# Design review: a 63-residue minibinder on a pyridoxamine 5'-phosphate oxidase-family domain

The chosen site poses a mixed problem. Several arginines crowd a surface that also exposes prolines, valines and leucines, so a binder must answer positive charge while covering greasy patches. The target is a pyridoxamine 5'-phosphate oxidase N-terminal domain-containing protein from Pseudomonas.

Target sequence: MLDLILAKVWSDLSIPVGGIPNPFRLMQLATVNTEGQPKVSTVVLRHADASTKSIIFYVDKRSAKLAEILAEPRVGITSVDPSGKRQLRVEGLGELLSDVSLLARHWEQARGRTQALFRHGRIPGEAISSPSTAYETHMDGFKNFALLAVHLRQIEWLDLTQDIHQRARFILQGDHWQAGWIAP

Starting binder: SKFKLEELDEADQEAVIILLYLAAIAENGGKPPMDSFEAFYNFIKKHGDDYSESLEKHLKILQ

Structure prediction before any mutation:
């Protein structure tokens, strides 16, 4: 039973683009800044790999997120599927990937409007004199493009689709997942 | 220069459609606009040009 739930979790996370929609495409990422303050941002799931136990997001190298993860790699994520009846909560370790060929492959797969996000001359959150000045300069977007991998250490799964609600926790122990039921 | 959904990476297309779906639920007192998210997603993928302005506005949440 629990093994099938974990397999379904990874199957959902691994749903590629171009077919049925991935129910956990939209995620909220929690990080801790260098002052110990919690930060939360909305991120888009780009890739998942059950064999490496990792998930991947795009991040802008200029954002405070880069320094935060380098200083404190422990991160938390929550995602609720669009029906509102299934939730994932994960904990893991963030890693900024440096393999240039991997970065280039993901960059080439990103479309023009996604690439444009990294070409703006002003960083997200920068003070500007008016809203329109955010879009006045452009630069080489690839040098601002980074991949954040999160190596999962714990997964919590909640399912409200049945009369008896189910909640499970999976803790990474070496190379295998230790599974258990927990209270909903 | 009208926003076109196909100009986004496909993962961003899914994400902005999720945001549109959630906004529609909120505007309708918690009632989904269609029988399932998958049905809504397929509808927007087919007719997305008719929703360009709404989709572009929701893209800002991902930025």
């Amino acid at each position: 039973m629990l093994d099938l739930i974990l397999a379904k979790v990874w199957s959902d996370l691994s749903i590629p683009v171009g077919g049925i929609p991935n129910p956990f495409r939209l995620m909220q990422l929690a990080t801790v800044n260098t002052e110990g303050q919690p930060k939360v941002s909305t991120v888009v799931l780009r890739h998942a790999d059950a064999s490496t136990k990792s998930i991947i997001f795009y991040v802008d190298k200029r954002s405070a997120k880069l320094a935060e993860i380098l200083a404190e790699p422990r991160v938390g994520i929550t995602s609720v599927d669009p029906s509102g009846k299934r939730q994932l909560r994960v904990e893991g370790l963030g890693e900024l990937l440096s393999d240039v060929s991997l970065l280039a492959r993901h960059w080439e797969q990103a479309r023009g409007r996604t690439q444009a996000l990294f070409r703006h001359g002003r960083i997200p959150g920068e003070a500007i004199s008016s809203p329109s000045t955010a879009y006045e300069t452009h630069m080489d977007g690839f040098k601002n493009f980074a991949l954040l991998a999160v190596h999962l250490r714990q997964i919590e799964w909640l399912d409200l689709t049945q009369d008896i609600h189910q909640r499970a926790r999976f803790i990474l122990q070496g190379d295998h997942w230790q599974a258990g039921w927990i209270a909903p | 220069s009208k926003f076109k959904l196909e100009e986004l990476d496909e993962a961003d297309q899914e994400a902005v459609i999720i945001l549109l779906y959630l906004a529609a639920i909120a505007e309708n007192g918690g009632k989904p606009p269609m029988d399932s998210f998958e049905a809504f997603y397929n509808f927007i993928k087919k007719h997305g040009d008719d929703y360009s302005e709404s989709l572009e506005k929701h893209l800002k949440i991902l930025q």

The starting binder laid a loop and two helices on this surface. Its loop (F3 to D9) ran along target R111, R113 and T114. Helix 1 set acids E10, D12 and E14 near target R111, R46 and R25, with A15, I18 and L19 over target V44, L26 and P82. Helix 2 brought F37, E38 and Y41 to target P21 and its neighbors.

Structures and outcomes alike come from a prediction model, not from measurement, and real binding may differ. Each variant below is compared with the reference, the best design so far.

## D12I

The D12I swap, early in helix 1, ranked about level with the reference, which stayed in place. D12 had paired its charge with target R46 and hydrogen-bonded to target T114. I12 instead rested against target V44 and R46, and the binder's E10 lost its salt bridge to target R111. Perhaps the new nonpolar contact offset the lost polar ones.

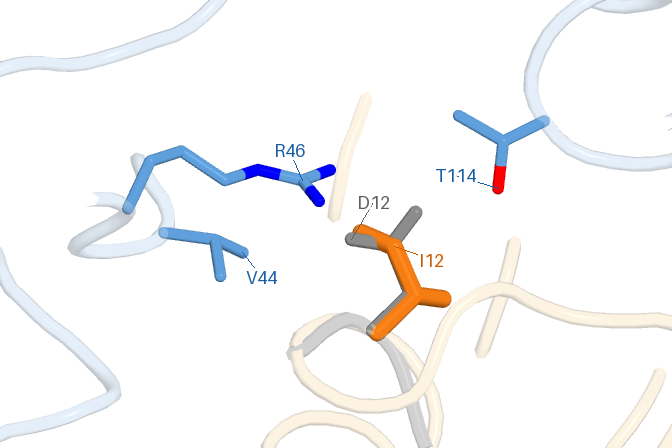
D12I beside target V44, R46 and T114, with the old side chain in gray, the new one in orange and target residues in blue. These views use one predicted model apiece and draw its polar contacts as dashes; some don't hold up in repeat predictions, and the text doesn't count them.

## K60H

K60H, late in helix 2, was predicted to bind about as tightly as the reference, so it was not carried forward. K60 had made only marginal contact with target Y135, and H60 made no lasting contact at all. With so little at stake there, a level result is unsurprising.

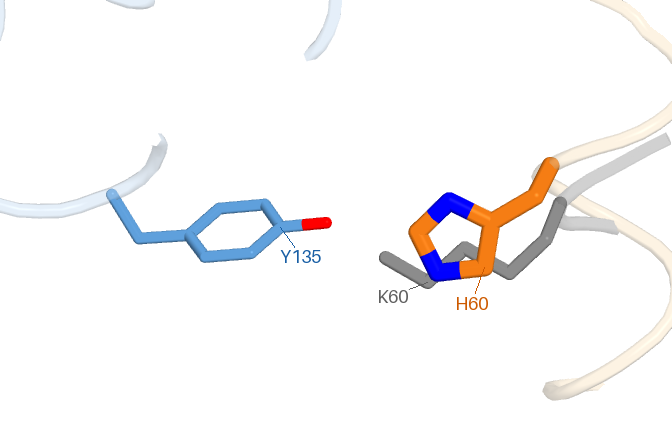
K60H near target Y135.

## D12E, E14P and Y41M

This variant combined D12E and E14P in helix 1 with Y41M in helix 2. It was strongly disfavored by the calculation, and the reference was kept. In the reference, D12 bonded to target R46 and T114, E14 formed a salt bridge with target R25, and Y41 lay on target P21. The model gave the variant no dependable placement, so its new contacts cannot be read. Proline tends to disrupt helices, which may have contributed, but the three swaps were not separated.

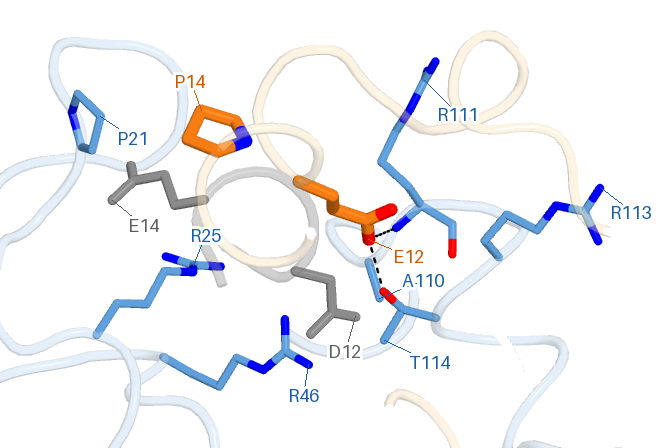
D12E and E14P near target P21, R25, R46 and T114.

## A11E

A11E, in helix 1, scored above the reference and became the new reference. A11 had touched target R25 and R46; the longer E11 kept both and reached target V17. Nearby, the backbone of L8 and the side chain of D9 gained hydrogen bonds to target R111, while D9 gave up its salt bridge with target R46. A likely reason for the gain is that an acid suits a spot between two arginines, though no salt bridge from E11 itself was predicted.

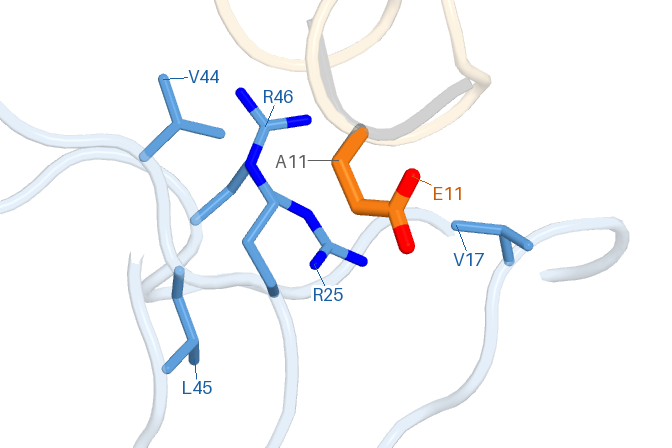
A11E near target V17, R25 and R46.

## E7R, L8F and F37L

Here E7R and L8F changed the loop and F37L changed helix 2. The variant was a far poorer predicted binder, and the reference stood. Yet the contacts at the three positions hardly moved: R7 and F8 still met target R113, and L37 still covered target P21 and P82. The binder's F3 did lose its contact with target R113. Placing R7's positive charge beside that arginine may have hurt, but the contacts do not settle which swap mattered.

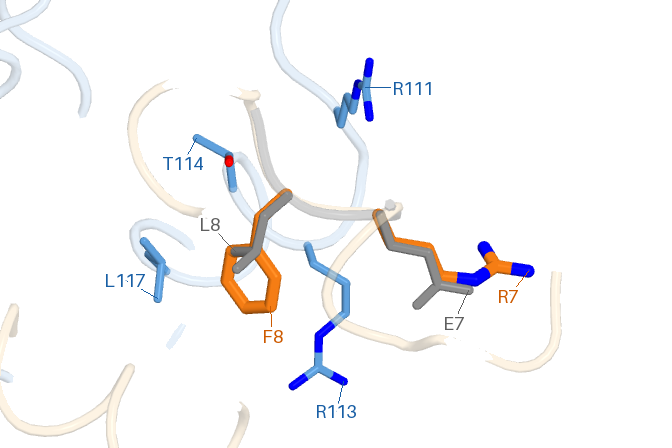
E7R and L8F near target R111 and R113.

## K60E

K60E, in helix 2, scored level with the reference, which remained unchanged. Both K60 and E60 were modelled with a hydrogen bond to target Y135. That tyrosine is neutral and polar, so it can plausibly accommodate a side chain of either charge.

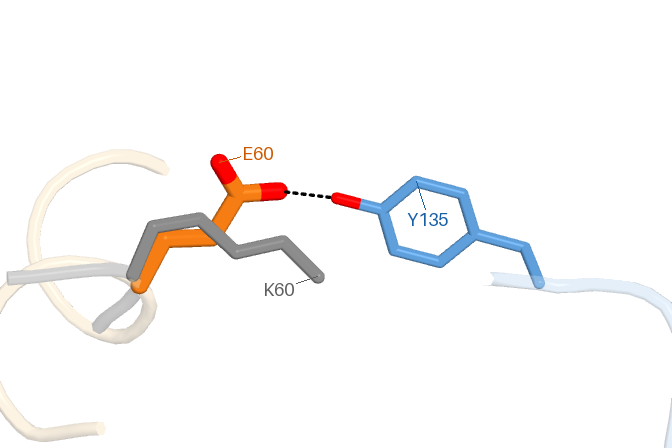
K60E beside target Y135.

## E7Y, E11L and L19M

This variant joined E7Y in the loop to E11L and L19M in helix 1. It ranked far lower than the reference and was set aside. Y7 lost the backbone pairing with target R113 that E7 had made, and M19 held target L26 only loosely where L19 had covered it. L11 kept E11's neighbors, target V17, R25 and R46, but without the negative charge. The loop's hydrogen bonds to target R111 also disappeared. A loosened loop may explain much of the drop, though no single swap can be blamed.

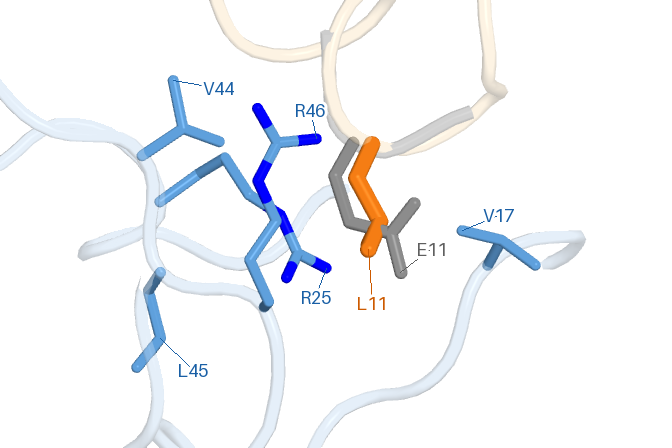
E11L near target V17, R25 and R46.

## E6K

E6K, in the loop, made no clear difference to predicted binding, and the reference held its place. Before and after, this residue's contact was a hydrogen bond from its own backbone to target R111. Because the side chain took no part, its change of charge probably mattered little.

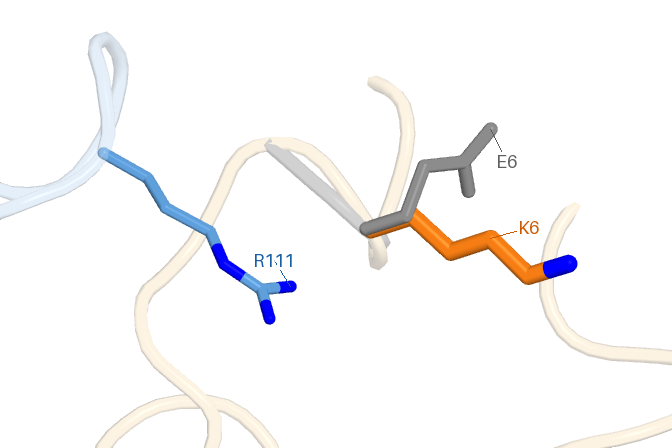
E6K beside target R111.

## D9N, D12M and Y41R

The swaps were D9N in the loop, D12M in helix 1 and Y41R in helix 2. Together they were predicted to bind much more weakly, and the reference was retained. D9 had bonded to target R111 and T114, D12 had paired with target R46, and Y41 had covered target P21. No trustworthy pose emerged for the variant. Removing two acids from an arginine-rich surface is a plausible cause, but Y41R changed at the same time.

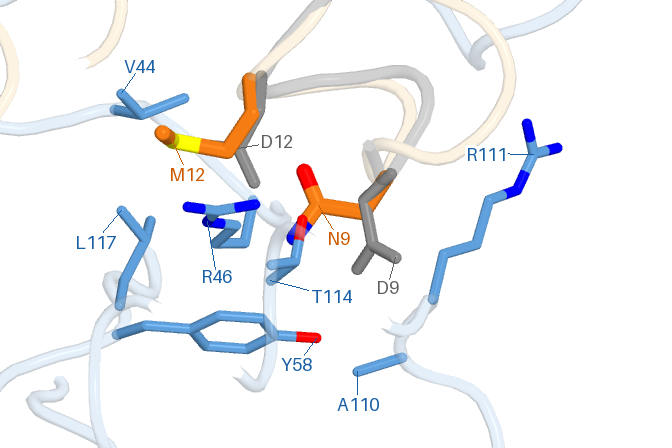
D9N and D12M laid onto the earlier design's pose, near target R46, R111 and T114.

## Y21E, F37N and E56R

Y21E in helix 1 was combined with F37N and E56R in helix 2. The calculation heavily disfavored the result, leaving the reference in force. Y21 and F37 had both lain against target P82, F37 also meeting P21, while E56 had formed a salt bridge with target R113. The variant's own placement was too uncertain to interpret. Its swaps put polar groups where aromatic rings had met prolines and a positive charge near an arginine; either could have contributed.

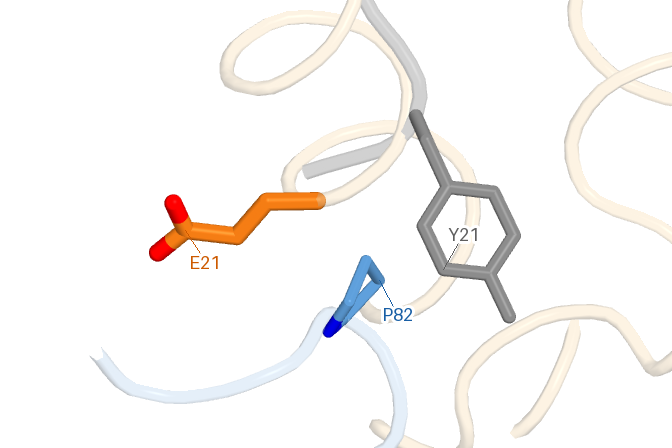
Y21E laid onto the earlier design's pose, near target P82.

## E10R, E14D and E38N

E10R and E14D altered helix 1, and E38N altered helix 2. This variant fell far below the reference, which was not replaced. E10 had formed a salt bridge with target R111; E14 had done the same with target R25 and hydrogen-bonded to the backbone of target N22; E38 had rested on target I20 and P21. The new interface could not be placed with confidence. Reversing the charge at position 10 probably repelled target R111, but the shares of the other two swaps are unknown.

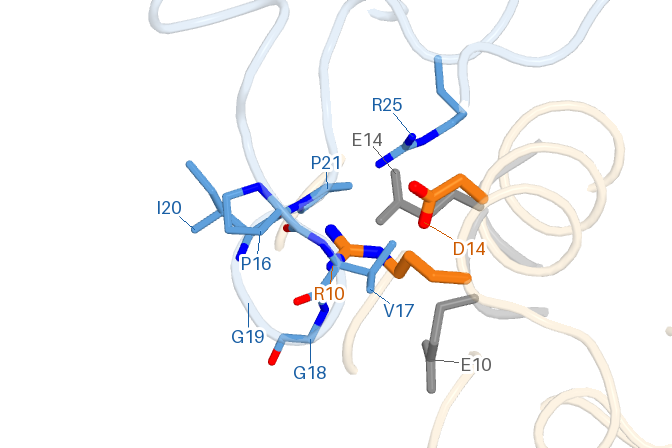
E10R and E14D laid onto the earlier design's pose, near target V17, P21 and R25.

## L8F, D9E and E10L

L8F and D9E sat in the loop, with E10L at the start of helix 1. As a group they made a far poorer predicted binder, so the reference carried on. F8 and E9 kept the contacts of L8 and D9 with target R111, R113 and T114. L10 still touched target V17 and R111 but could no longer form E10's salt bridge. That lost charge pairing is one possible reason; the grouping leaves it unproven.

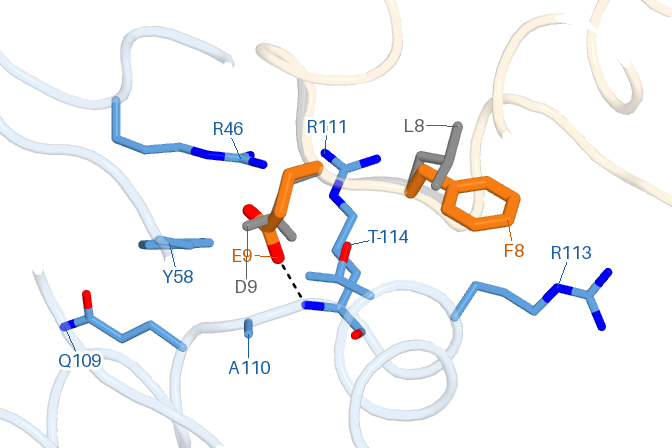
L8F and D9E near target R111, R113 and T114.

## Y21F

Y21F, in helix 1, was neither favored nor disfavored by the calculation, and the reference stayed. Both residues lay against target P82. The ring was kept and only the hydroxyl removed, which suggests that the hydroxyl contributed little.

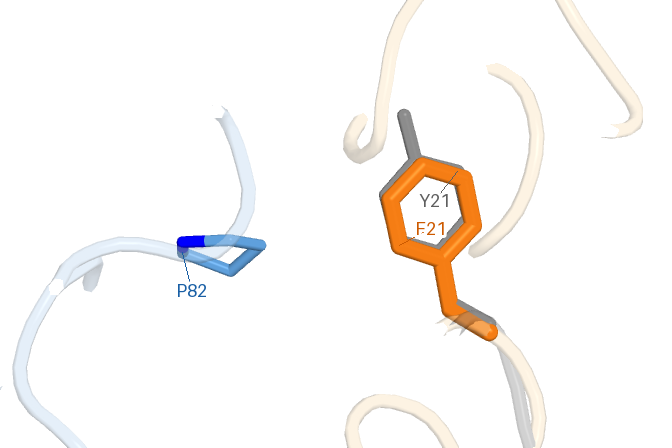
Y21F against target P82.

## F37Y

F37Y, in helix 2, came out even with the reference, which was not displaced. Y37 covered target P21 and P82 just as F37 had. The aromatic ring appears to be the useful part, with an added hydroxyl tolerated.

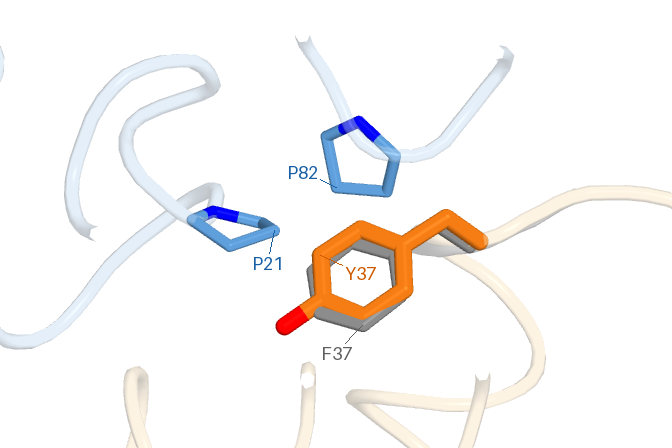
F37Y over target P21 and P82.

## E7Q, E11N and D12N

This variant paired E7Q in the loop with E11N and D12N in helix 1. It was predicted to bind far more weakly, and the reference was left as it was. E11 had sat near target R25 and R46, D12 had formed a salt bridge with target R46, and E7 had met target R113. No pose was firm enough to show what replaced them. All three swaps exchanged an acid for a neutral amide, so lost charge attraction is a reasonable suspect.

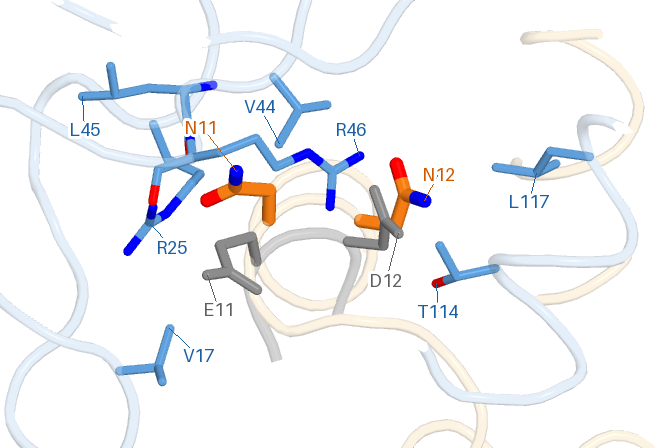
E11N and D12N laid onto the earlier design's pose, near target V17, R25, R46 and T114.

## L22W, H58M and L62I

L22W in helix 1 was combined with H58M and L62I in helix 2. The variant ranked higher than the reference and replaced it. L22 had made no lasting contact, whereas W22 covered target L26 and P82 and its side chain hydrogen-bonded to the backbone of P82. I62 kept L62's contact with target V44 and added T42; position 58 touched nothing before or after. The large aromatic side chain at 22 probably helped, but the swaps were not tested apart.

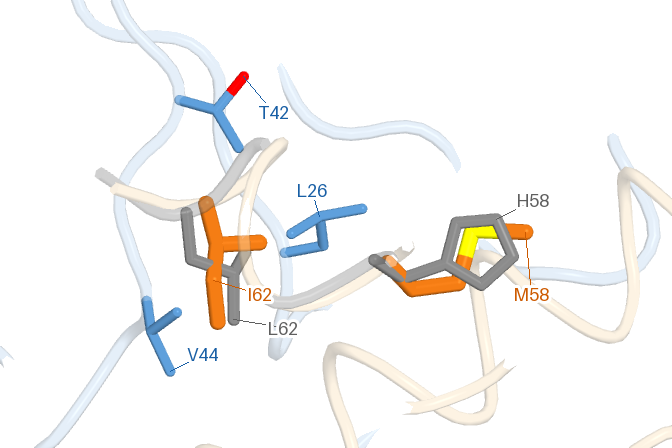
H58M and L62I, with target L26, T42 and V44.

## E14K

E14K, in helix 1, was a far poorer predicted binder, and the reference kept its standing. E14 had formed a salt bridge with target R25 and a hydrogen bond to the backbone of target N22. K14 still lay against target P21 and R25 but made neither bond. With only one residue changed, like charges meeting at R25 are the likeliest reason.

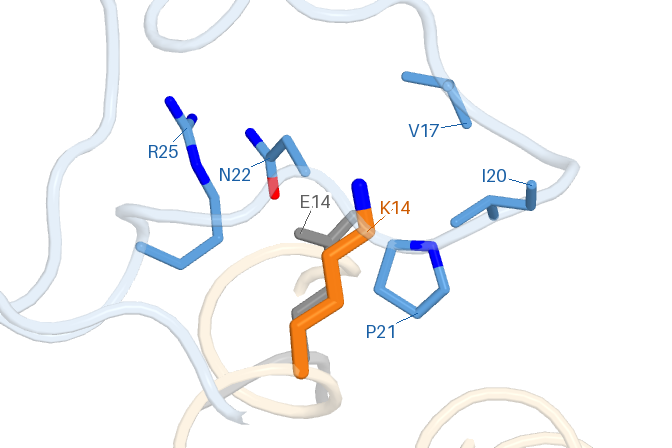
E14K near target P21, N22 and R25.

## The final design

The best design overall was the reference that carried A11E, L22W, H58M and L62I. It was predicted to bind far more tightly than the starting binder, with a confidently modelled interface.

Final binder: SKFKLEELDEEDQEAVIILLYWAAIAENGGKPPMDSFEAFYNFIKKHGDDYSESLEKMLKIIQ

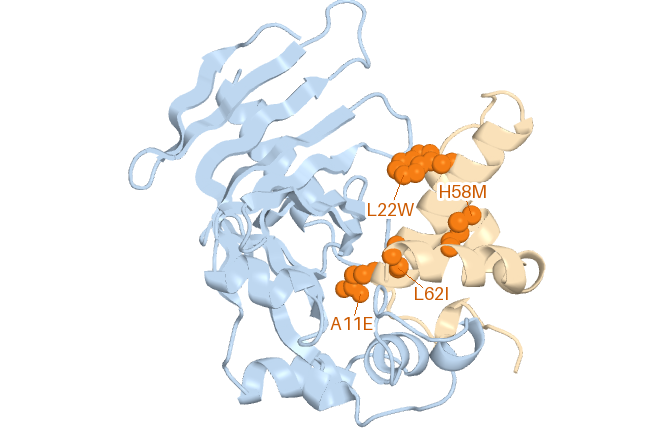
The whole final complex, with the target in pale blue, the binder in pale orange and the side chains that differ from the start as orange spheres.

## What this target wants from a binder

The predictions favor acids on helix 1 facing the target's arginines. The clearest evidence is at position 14, where lysine alone was costly, and position 11, where glutamate improved on alanine. Glutamate at 10 fits the same pattern, but its replacements were tried only in groups. Position 12 is less strict: isoleucine alone matched aspartate, while the other replacements fell in groups that failed.

Over target P21 and P82, the predictions favor aromatic rings at 21 and 37, where phenylalanine and tyrosine were interchangeable. Tryptophan at 22 and isoleucine at 62 came in with a successful group, so their separate value is unproven.

In the loop, the backbone bonds to target R111 and R113 look worth preserving. Side chain 6 is free to vary, as is 60 on helix 2. Changes at 7, 8 and 9 appeared only in losing groups, which advises caution rather than a firm rule. Above all, avoid placing positive charge near target R25, and be wary of it near R111 and R113.